An isoleucine on a short helix sits at the centre of the site we examined on a bacterial HNH nuclease domain-containing protein. Around it lay a mix of hydrophobic and charged side chains, which we approached with a 90-residue minibinder.

The target sequence: MSKAYVSAALKRLVCNRADFACEYCLMPEISVFVPHEIDHIIAEKHGGQTNENNLALACTICNKYKGSDLASIDPMNGEIVRLYHPRRDRWREHFKLEKGEIIPLTSIARVTVKLLQINRPERVEERRLLSQANILDIP

The starting binder: EELSEEEEELQERFYRKIYVRALMMYLELEEEIEDLKESGIYSPEELEELLEFIRRRIRKLRQMIETFEEFLRENGYPSIIDEFRGVLEQ

Structure prediction before any mutation:
């Protein structure tokens, strides 16, 4: 149904590359009942292309809150800053995982964590428990 | 570092949920392999690519289940594994 704009081969590439985990919040597919989705990192309405360099695997929560946004307001200084880009940015340069909390290290990470609601208490607790069980990986 | 009994119960329920989800996903993927083979709408090349993708996904899932089961046994949750013992043996 929803494969009109992304080929099956491309979807498989994106899933394999992400090792079936959300590329923003790290949640693995086994920890959710609603399947992860293919995210256009730069939304099509902003000119984003449908190719391997503009696609990411995202959980439904991250995808919902990100929507078609490209940037948000940095809570630290009020500046407009672009969101984290899974294909161009390195996760470890922008975020640190600590006891389930995804701690932003940069302005890009701060806007991303806030906009995508990554550190809502229940999400933090789930990541904490998954990490204790060694089934949460950091890319 | 010390968990209350309520916190331990919530933690156990979360791990149980994850284990059940992983087992259900494994069974669903096994069924998908058969469904794809019976569909008849794919070329042989397309079918083999789809099957290999699902098989790779199953291998990853089994590795995660084994890692999780080791964790459950070592950390006081073997009853979760025992409750669903027959599922993977079917």
């Amino acid at each position: 149904m929803s494969k009109a704009y992304v080929s099956a081969a491309l979807k498989r590439l994106v899933c394999n590359r992400a090792d079936f985990a959300c590329e923003y919040c790290l949640m693995p597919e086994i920890s959710v009942f609603v399947p992860h989705e293919i995210d256009h990192i730069i939304a099509e309405k902003h000119g984003g292309q449908t190719n391997e360099n503009n696609l990411a695997l995202a959980c439904t929560i991250c995808n919902k809150y990100k929507g078609s946004d490209l940037a948000s307001i940095d809570p630290m200084n009020g500046e407009i800053v672009r969101l984290y880009h899974p294909r161009r940015d390195r996760w470890r340069e922008h975020f640190k995982l600590e006891k389930g909390e995804i701690i932003p290290l940069t302005s890009i990470a701060r806007v991303t964590v806030k906009l995508l609601q990554i550190n809502r208490p229940e999400r933090v607790e789930e990541r904490r428990l998954l990490s204790q069980a060694n089934i949460l990986d950091i890319p | 570092e010390e968990l209350s009994e309520e916190e331990e119960e919530l933690q156990e329920r979360f791990y149980r949920k994850i284990y059940v989800r992983a087992l259900m996903m494994y069974l669903e993927l096994e069924e998908e392999i058969e469904d794809l083979k019976e569909s008849g709408i794919y070329s042989p090349e397309e079918l083999e690519e789809l099957l290999e993708f699902i098989r790779r996904r199953i291998r990853k899932l089994r590795q995660m289940i084994e890692t999780f089961e080791e964790f459950l046994r070592e950390n006081g949750y073997p009853s979760i594994i025992d409750e669903f013992r027959g599922v993977l043996e079917q």

That isoleucine was the target's Ile30, and the binder's first two helices both touched it. Helix 1 also lay against the target's Glu126, Leu129 and Leu130, while helix 2 ran from the target's Arg12 past Phe20 to Ile135. Every structure and every change in binding came from computation, not experiment. Each variant was built on the reference, meaning the best design up to that point.

## Phe14Trp and Glu49Ser

The binder's Phe14 rested on the target's Glu126, Leu129 and Leu130, and its Glu49 formed a salt bridge with the target's Arg12. Phe14Trp and Glu49Ser together weakened predicted binding. The tryptophan missed Leu130, and the serine offered Arg12 only a hydrogen bond. Poorer packing or the lost charge pair could have been responsible.

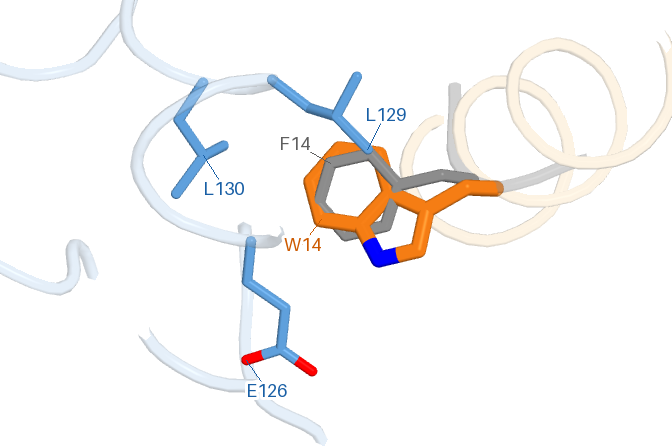
Phe14Trp beside the target's Glu126, Leu129 and Leu130, with the old side chain gray, the new one orange and target residues blue. Only one of the repeated predictions is pictured each time, with dashes for its possible hydrogen bonds; the description keeps to bonds found in a majority of the models.

## Lys17His, Leu50Ala and Leu61Gln

In the binder, Lys17 touched the target's Phe33 and paired with its Glu126, while Leu50 and Leu61 met the target's Arg12 and Ile30, respectively. With Lys17His, Leu50Ala and Leu61Gln, computed binding came out far weaker than for the reference. Histidine kept Phe33 but lost the salt bridge, and the other two barely reached their partners. Several losses probably added up.

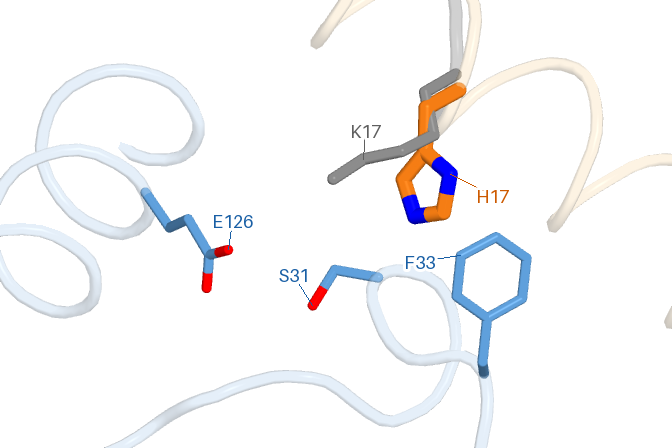
Lys17His with the target's Ser31, Phe33 and Glu126.

## Phe14Asp, Lys17Glu and Phe71Leu

Here Phe14Asp and Lys17Glu replaced both binder residues touching the target's Glu126, and Phe71Leu replaced a ring lying on the target's Gln132 and Ala133. Engineered into the reference, these mutations greatly loosened modelled binding. Asp14 sat near the target's Glu125, Glu17 had no steady partner, and Leu71 kept only Ala133. Adding acids beside an acidic surface was a likely cost.

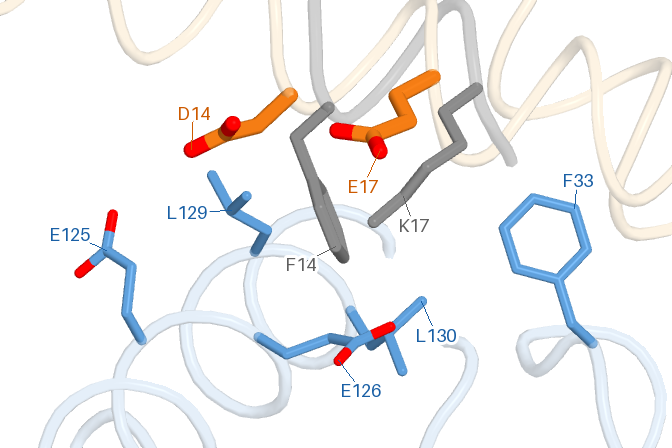
Phe14Asp and Lys17Glu with the target's Phe33, Glu125, Glu126, Leu129 and Leu130.

## Glu49Trp and Arg57Lys

The binder's Glu49 paired with the target's Arg12, and its Arg57 lay on the target's Phe20 while pairing with Glu29. Glu49Trp and Arg57Lys sharply weakened predicted binding. Both salt bridges disappeared, although the lysine still touched Phe20. Keeping the charge had not kept the interaction, perhaps because lysine lacks arginine's reach and broad hydrogen-bonding tip.

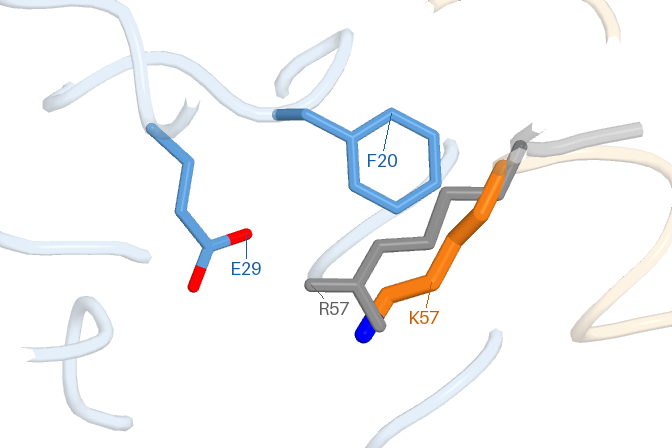
Arg57Lys with the target's Phe20 and Glu29.

## Ile18Met and Met25Gly

On binder helix 1, Ile18 contacted the target's Ser31 and Leu130, and Met25 covered its Glu29 and Ile30. With Ile18Met and Met25Gly, expected binding came out weaker than for the reference. Met18 retained both partners, but Gly25 had none, and the binder's Arg21 left Ile30. Glycine seemed the likelier liability, since it removed packing and tends to destabilize helices.

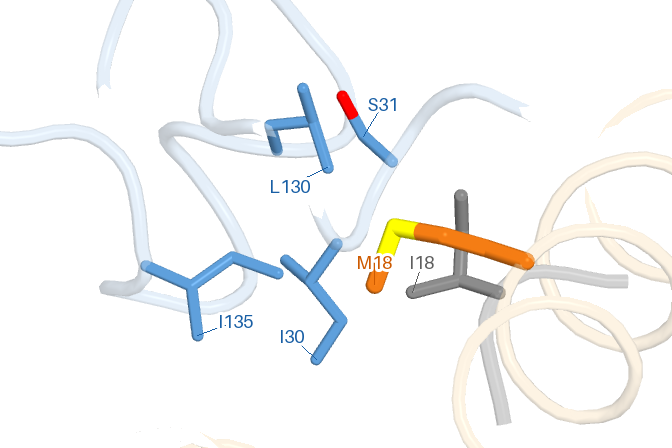
Ile18Met with the target's Ile30, Ser31, Leu130 and Ile135.

## Gln11Ala, Ile18Val and Phe68Ile

The binder's Gln11 touched the target's Leu129, Ile18 met Ser31 and Leu130, and Phe68 met Ala133 and Ile135. Built into the reference, Gln11Ala, Ile18Val and Phe68Ile tightened predicted binding, and this variant became the reference.

Ala11 kept Leu129, Val18 traded Leu130 for Ile30, and Ile68 kept Ile135. The binder's Ala22 now reached the target's Ile30, and its Thr67 reached Asn134 and Ile135. Smaller side chains may have let the helices settle closer, though no single mutation could take the credit.

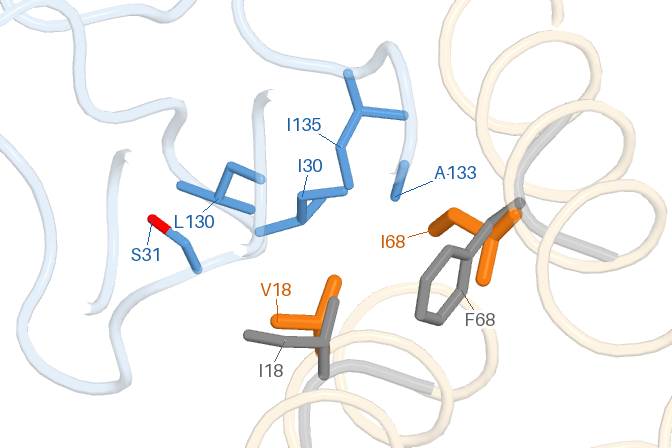
Ile18Val and Phe68Ile with the target's Ile30, Ser31, Leu130, Ala133 and Ile135.

## Leu61Phe and Met64Tyr

The binder's Leu61 now only grazed the target's Ile30, while Met64 lay against it. Leu61Phe and Met64Tyr weakened computed binding. Both rings touched Ile30, and the tyrosine added the target's Pro28 and Ile135. The extra contacts did not explain the decline, though two rings may have crowded the space.

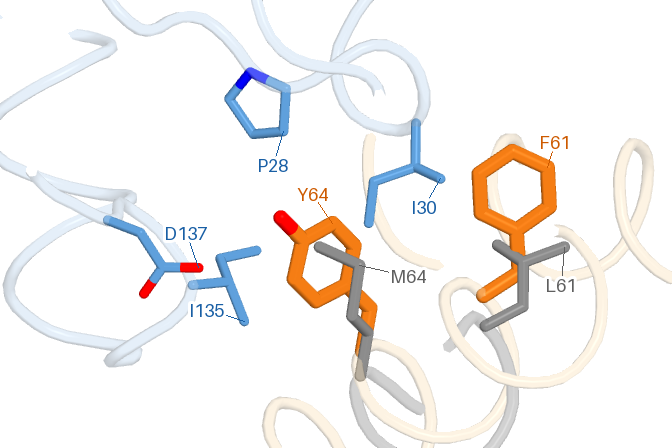
Met64Tyr and Leu61Phe with the target's Pro28, Ile30, Ile135 and Asp137.

## Phe14Glu, Tyr15Phe and Arg21Lys

Next to Phe14 and its leucine patch, the binder's Tyr15 hydrogen-bonded to the target's Gln132 and Leu129 backbone. The binder's Arg21 touched the target's Ile30 and Phe33 and bonded to the Val32 backbone. With Phe14Glu, Tyr15Phe and Arg21Lys, predicted binding came out much weaker than for the reference. Glu14 faced the target's like-charged Glu126, Phe15 lost both hydrogen bonds, and Lys21 lost Phe33. Repulsion probably compounded the missing contacts.

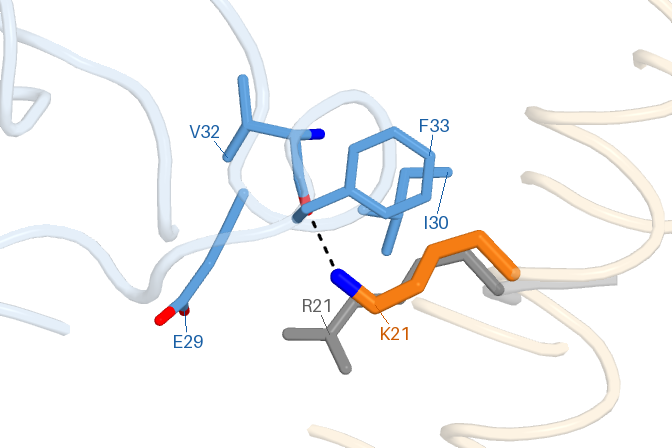
Arg21Lys with the target's Glu29, Ile30, Val32 and Phe33.

## Glu49Gln and Phe71Leu

In this reference the binder's Glu49 had no steady partner, while Phe71 still covered the target's Gln132 and Ala133. Introducing Glu49Gln and Phe71Leu greatly loosened modelled binding. Gln49 remained unpartnered, Leu71 lost Gln132, and the binder's Thr67 left the target's Asn134. These modest changes hardly explained so large a drop, although Glu49's charge may have mattered at a distance.

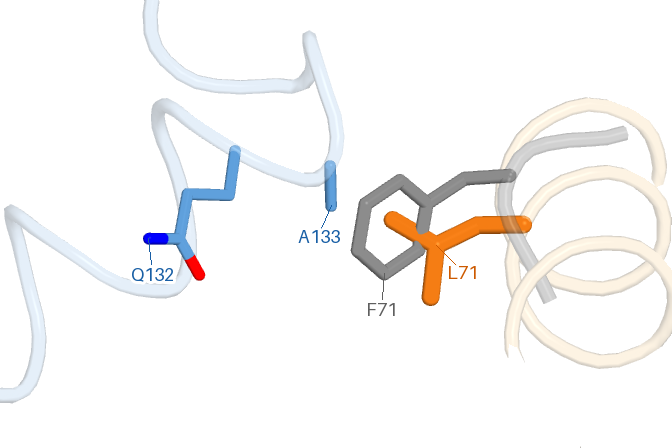
Phe71Leu with the target's Gln132 and Ala133.

## Arg56Leu, Met64Ala and Thr67Tyr

Along binder helix 2, Arg56 hydrogen-bonded to the target's Asn16, Met64 touched Ile30, and Thr67 met Asn134 and Ile135. Arg56Leu, Met64Ala and Thr67Tyr severely weakened predicted binding. Tyr67 gained a hydrogen bond to Asn134, but Leu56 and Ala64 scarcely reached the target. The binder's Leu50, Phe53 and Lys60 also shed contacts, suggesting that the helix sat less well.

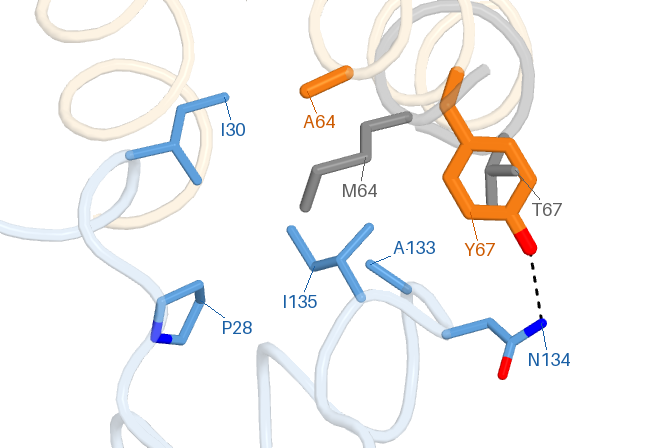
Thr67Tyr and Met64Ala with the target's Pro28, Ile30, Ala133, Asn134 and Ile135.

## Lys60Arg and Met64Ala

The binder's Lys60 bridged the target's Asp19 and Asp137, a helical turn from Met64 on the target's Ile30. With Lys60Arg and Met64Ala, computed binding came out about equal to the reference, which we kept. Arg60 paired only with Asp19, and Ala64 brushed Ile30 and Ile135. Unless the effects cancelled, methionine's bulk was dispensable, which pointed to the other two mutations for the previous variant's decline.

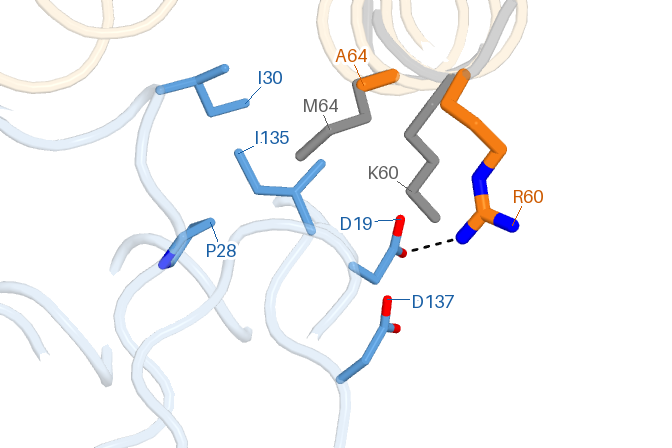
Lys60Arg and Met64Ala with the target's Asp19, Pro28, Ile30, Ile135 and Asp137.

## Tyr15Phe, Phe71His and Asp82Glu

The binder's Tyr15 bonded to the target's Leu129 and Gln132, Phe71 covered Gln132 and Ala133, and Asp82, on helix 3, had no steady contact. Engineered into the reference, Tyr15Phe, Phe71His and Asp82Glu loosened predicted binding. His71 kept both partners and Glu82 stayed free. Phe15 touched Leu129 and Ala133 but made no hydrogen bonds, so the missing hydroxyl was a plausible cause.

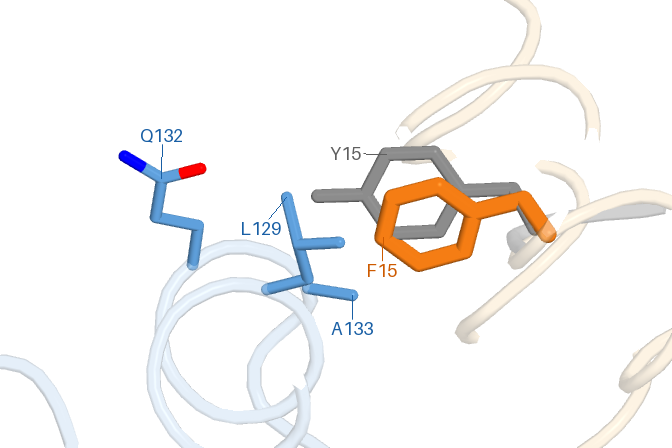
Tyr15Phe with the target's Leu129, Gln132 and Ala133.

## Phe14Lys and Glu49Tyr

Again the binder's Phe14 lay on the target's Glu126, Leu129 and Leu130, with Glu49 unpartnered. Phe14Lys and Glu49Tyr strongly weakened expected binding. Tyr49 found no partner. Lys14 kept both leucines, paired with Glu126 and bonded to the target's Ser31 backbone, yet the binder's Val18, Met25 and Phe53 each lost a contact. A favorable charge may have been a poor substitute for a ring on that hydrophobic patch.

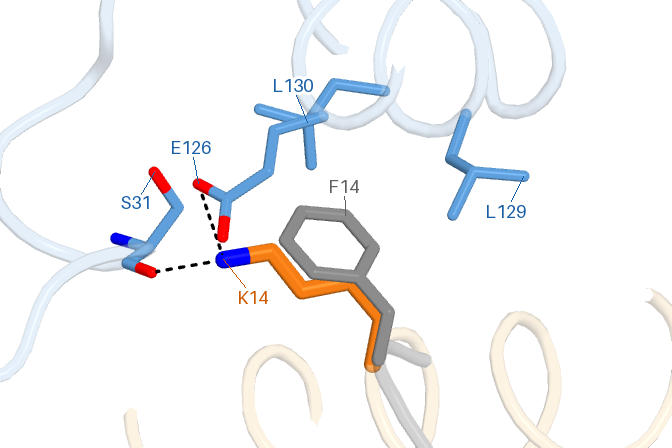
Phe14Lys with the target's Ser31, Glu126, Leu129 and Leu130.

## Phe53Leu and Phe71Leu

The binder's Phe53 spanned the target's Arg12, Asn16 and Phe20, and Phe71 spanned its Gln132 and Ala133. With Phe53Leu and Phe71Leu, modelled binding came out weaker than for the reference. Leu53 only grazed Asn16, Leu71 kept just Ala133, and the binder's Ala22 and Thr67 lost their contacts. Leucine was probably too small to replace these broad rings.

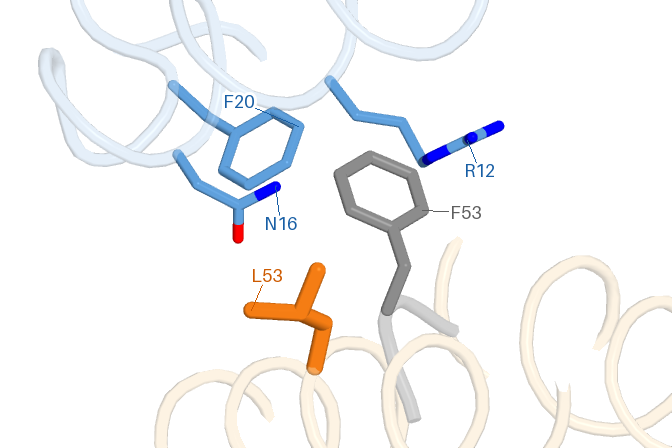
Phe53Leu with the target's Arg12, Asn16 and Phe20.

## Leu50Ile and Met64Gln

The binder's Leu50 leaned on the target's Arg12, and Met64 on its Ile30. Placed in the reference, Leu50Ile and Met64Gln tightened predicted binding, and we carried both forward. Ile50 barely met Arg12, Gln64 kept Ile30, and the binder's Phe53 regained an earlier contact with the target's Cys15. Helix 2 may have seated better, but the contacts did not show which mutation helped.

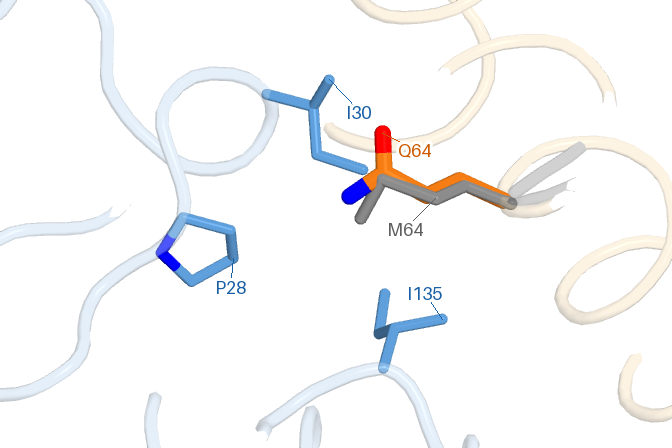
Met64Gln with the target's Pro28, Ile30 and Ile135.

## Arg57Glu and Thr67Gln

The binder's Arg57 still paired with the target's Glu29 and touched Phe20, while Thr67 lay against Asn134 and Ile135. Arg57Glu and Thr67Gln weakened computed binding. Glu57 kept Phe20 but lost the salt bridge, Gln67 only skimmed the surface, and the binder's Phe53 left the target's Cys15 and Phe20. The charge reversal probably contributed.

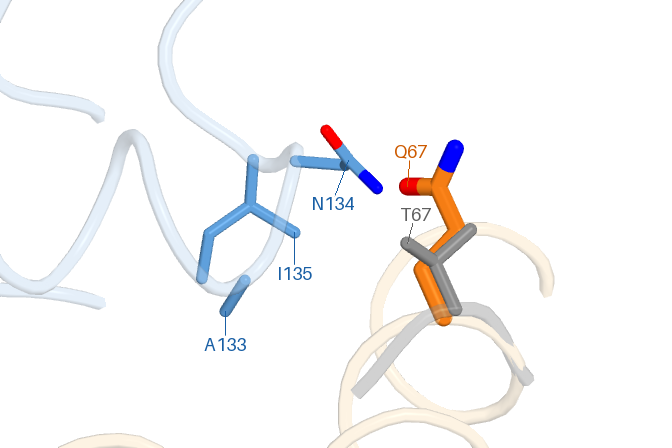
Thr67Gln with the target's Ala133, Asn134 and Ile135.

## Tyr15Trp, Arg57Leu and Gln64Lys

The binder's Tyr15 bonded to the target's Leu129 and Gln132, Arg57 paired with Glu29, and Gln64 touched Ile30. With Tyr15Trp, Arg57Leu and Gln64Lys, predicted binding came out weaker than for the reference. Trp15 spread over the target's Leu129, Leu130, Ala133 and Ile135 but lost both hydrogen bonds. Leu57 lost the salt bridge, and Lys64 kept Ile30. Wider packing apparently did not repay the polar losses.

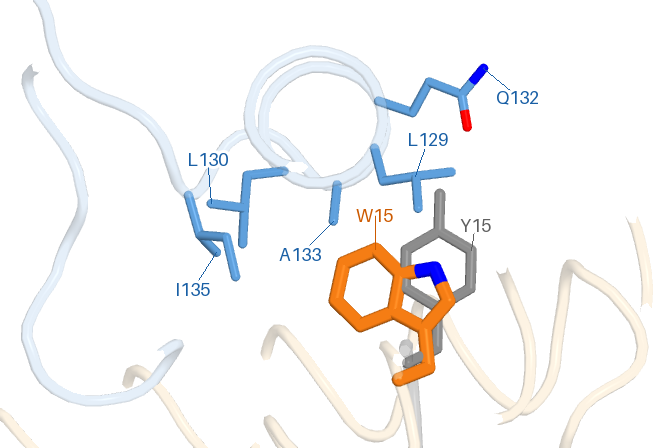
Tyr15Trp with the target's Leu129, Leu130, Gln132, Ala133 and Ile135.

## What this target wants

The best design overall carried Gln11Ala, Ile18Val, Leu50Ile, Met64Gln and Phe68Ile. It had a confidently modelled interface and was predicted to bind better than the start.

Its sequence: EELSEEEEELAERFYRKVYVRALMMYLELEEEIEDLKESGIYSPEELEEILEFIRRRIRKLRQQIETIEEFLRENGYPSIIDEFRGVLEQ

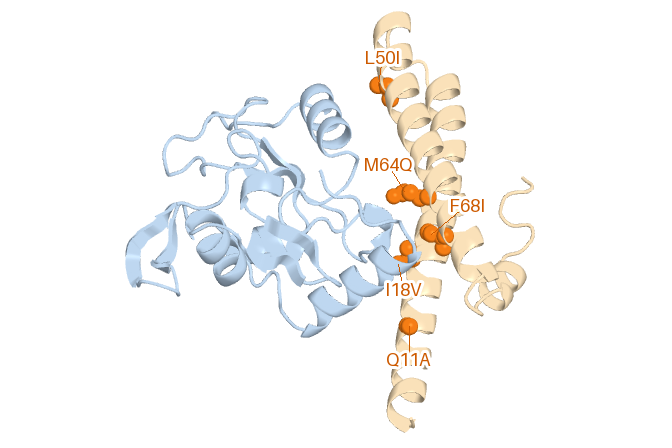
The final complex, with the target pale blue, the binder pale orange and side chains that differ from the start as orange spheres.

Because mutations came in groups, each preference remained an inference. The predictions favored phenylalanine at binder positions 14, 53 and 71, covering the target's Leu129 and Leu130, its Arg12-to-Phe20 surface, and its Gln132 and Ala133, respectively. They favored tyrosine at binder position 15 for its hydrogen bonds, and arginine at 57 for the target's Glu29. The binder also retained Lys17 and Arg21 near the target's Ser31 and Val32 backbone, and Arg56 and Lys60 opposite its Asp19.

Around the target's Ile30 and Ile135, the predictions favored modest side chains on the binder: Val18, Ala22, Gln64, Thr67 and Ile68, alongside Met25. They argued against acids near the target's Glu125, Glu126 and Glu29, glycine at binder position 25, and bulky rings added merely for more contact. Replacing the binder's Glu49 also called for caution, since every variant that did so was predicted to bind more weakly, even when that residue had no steady partner.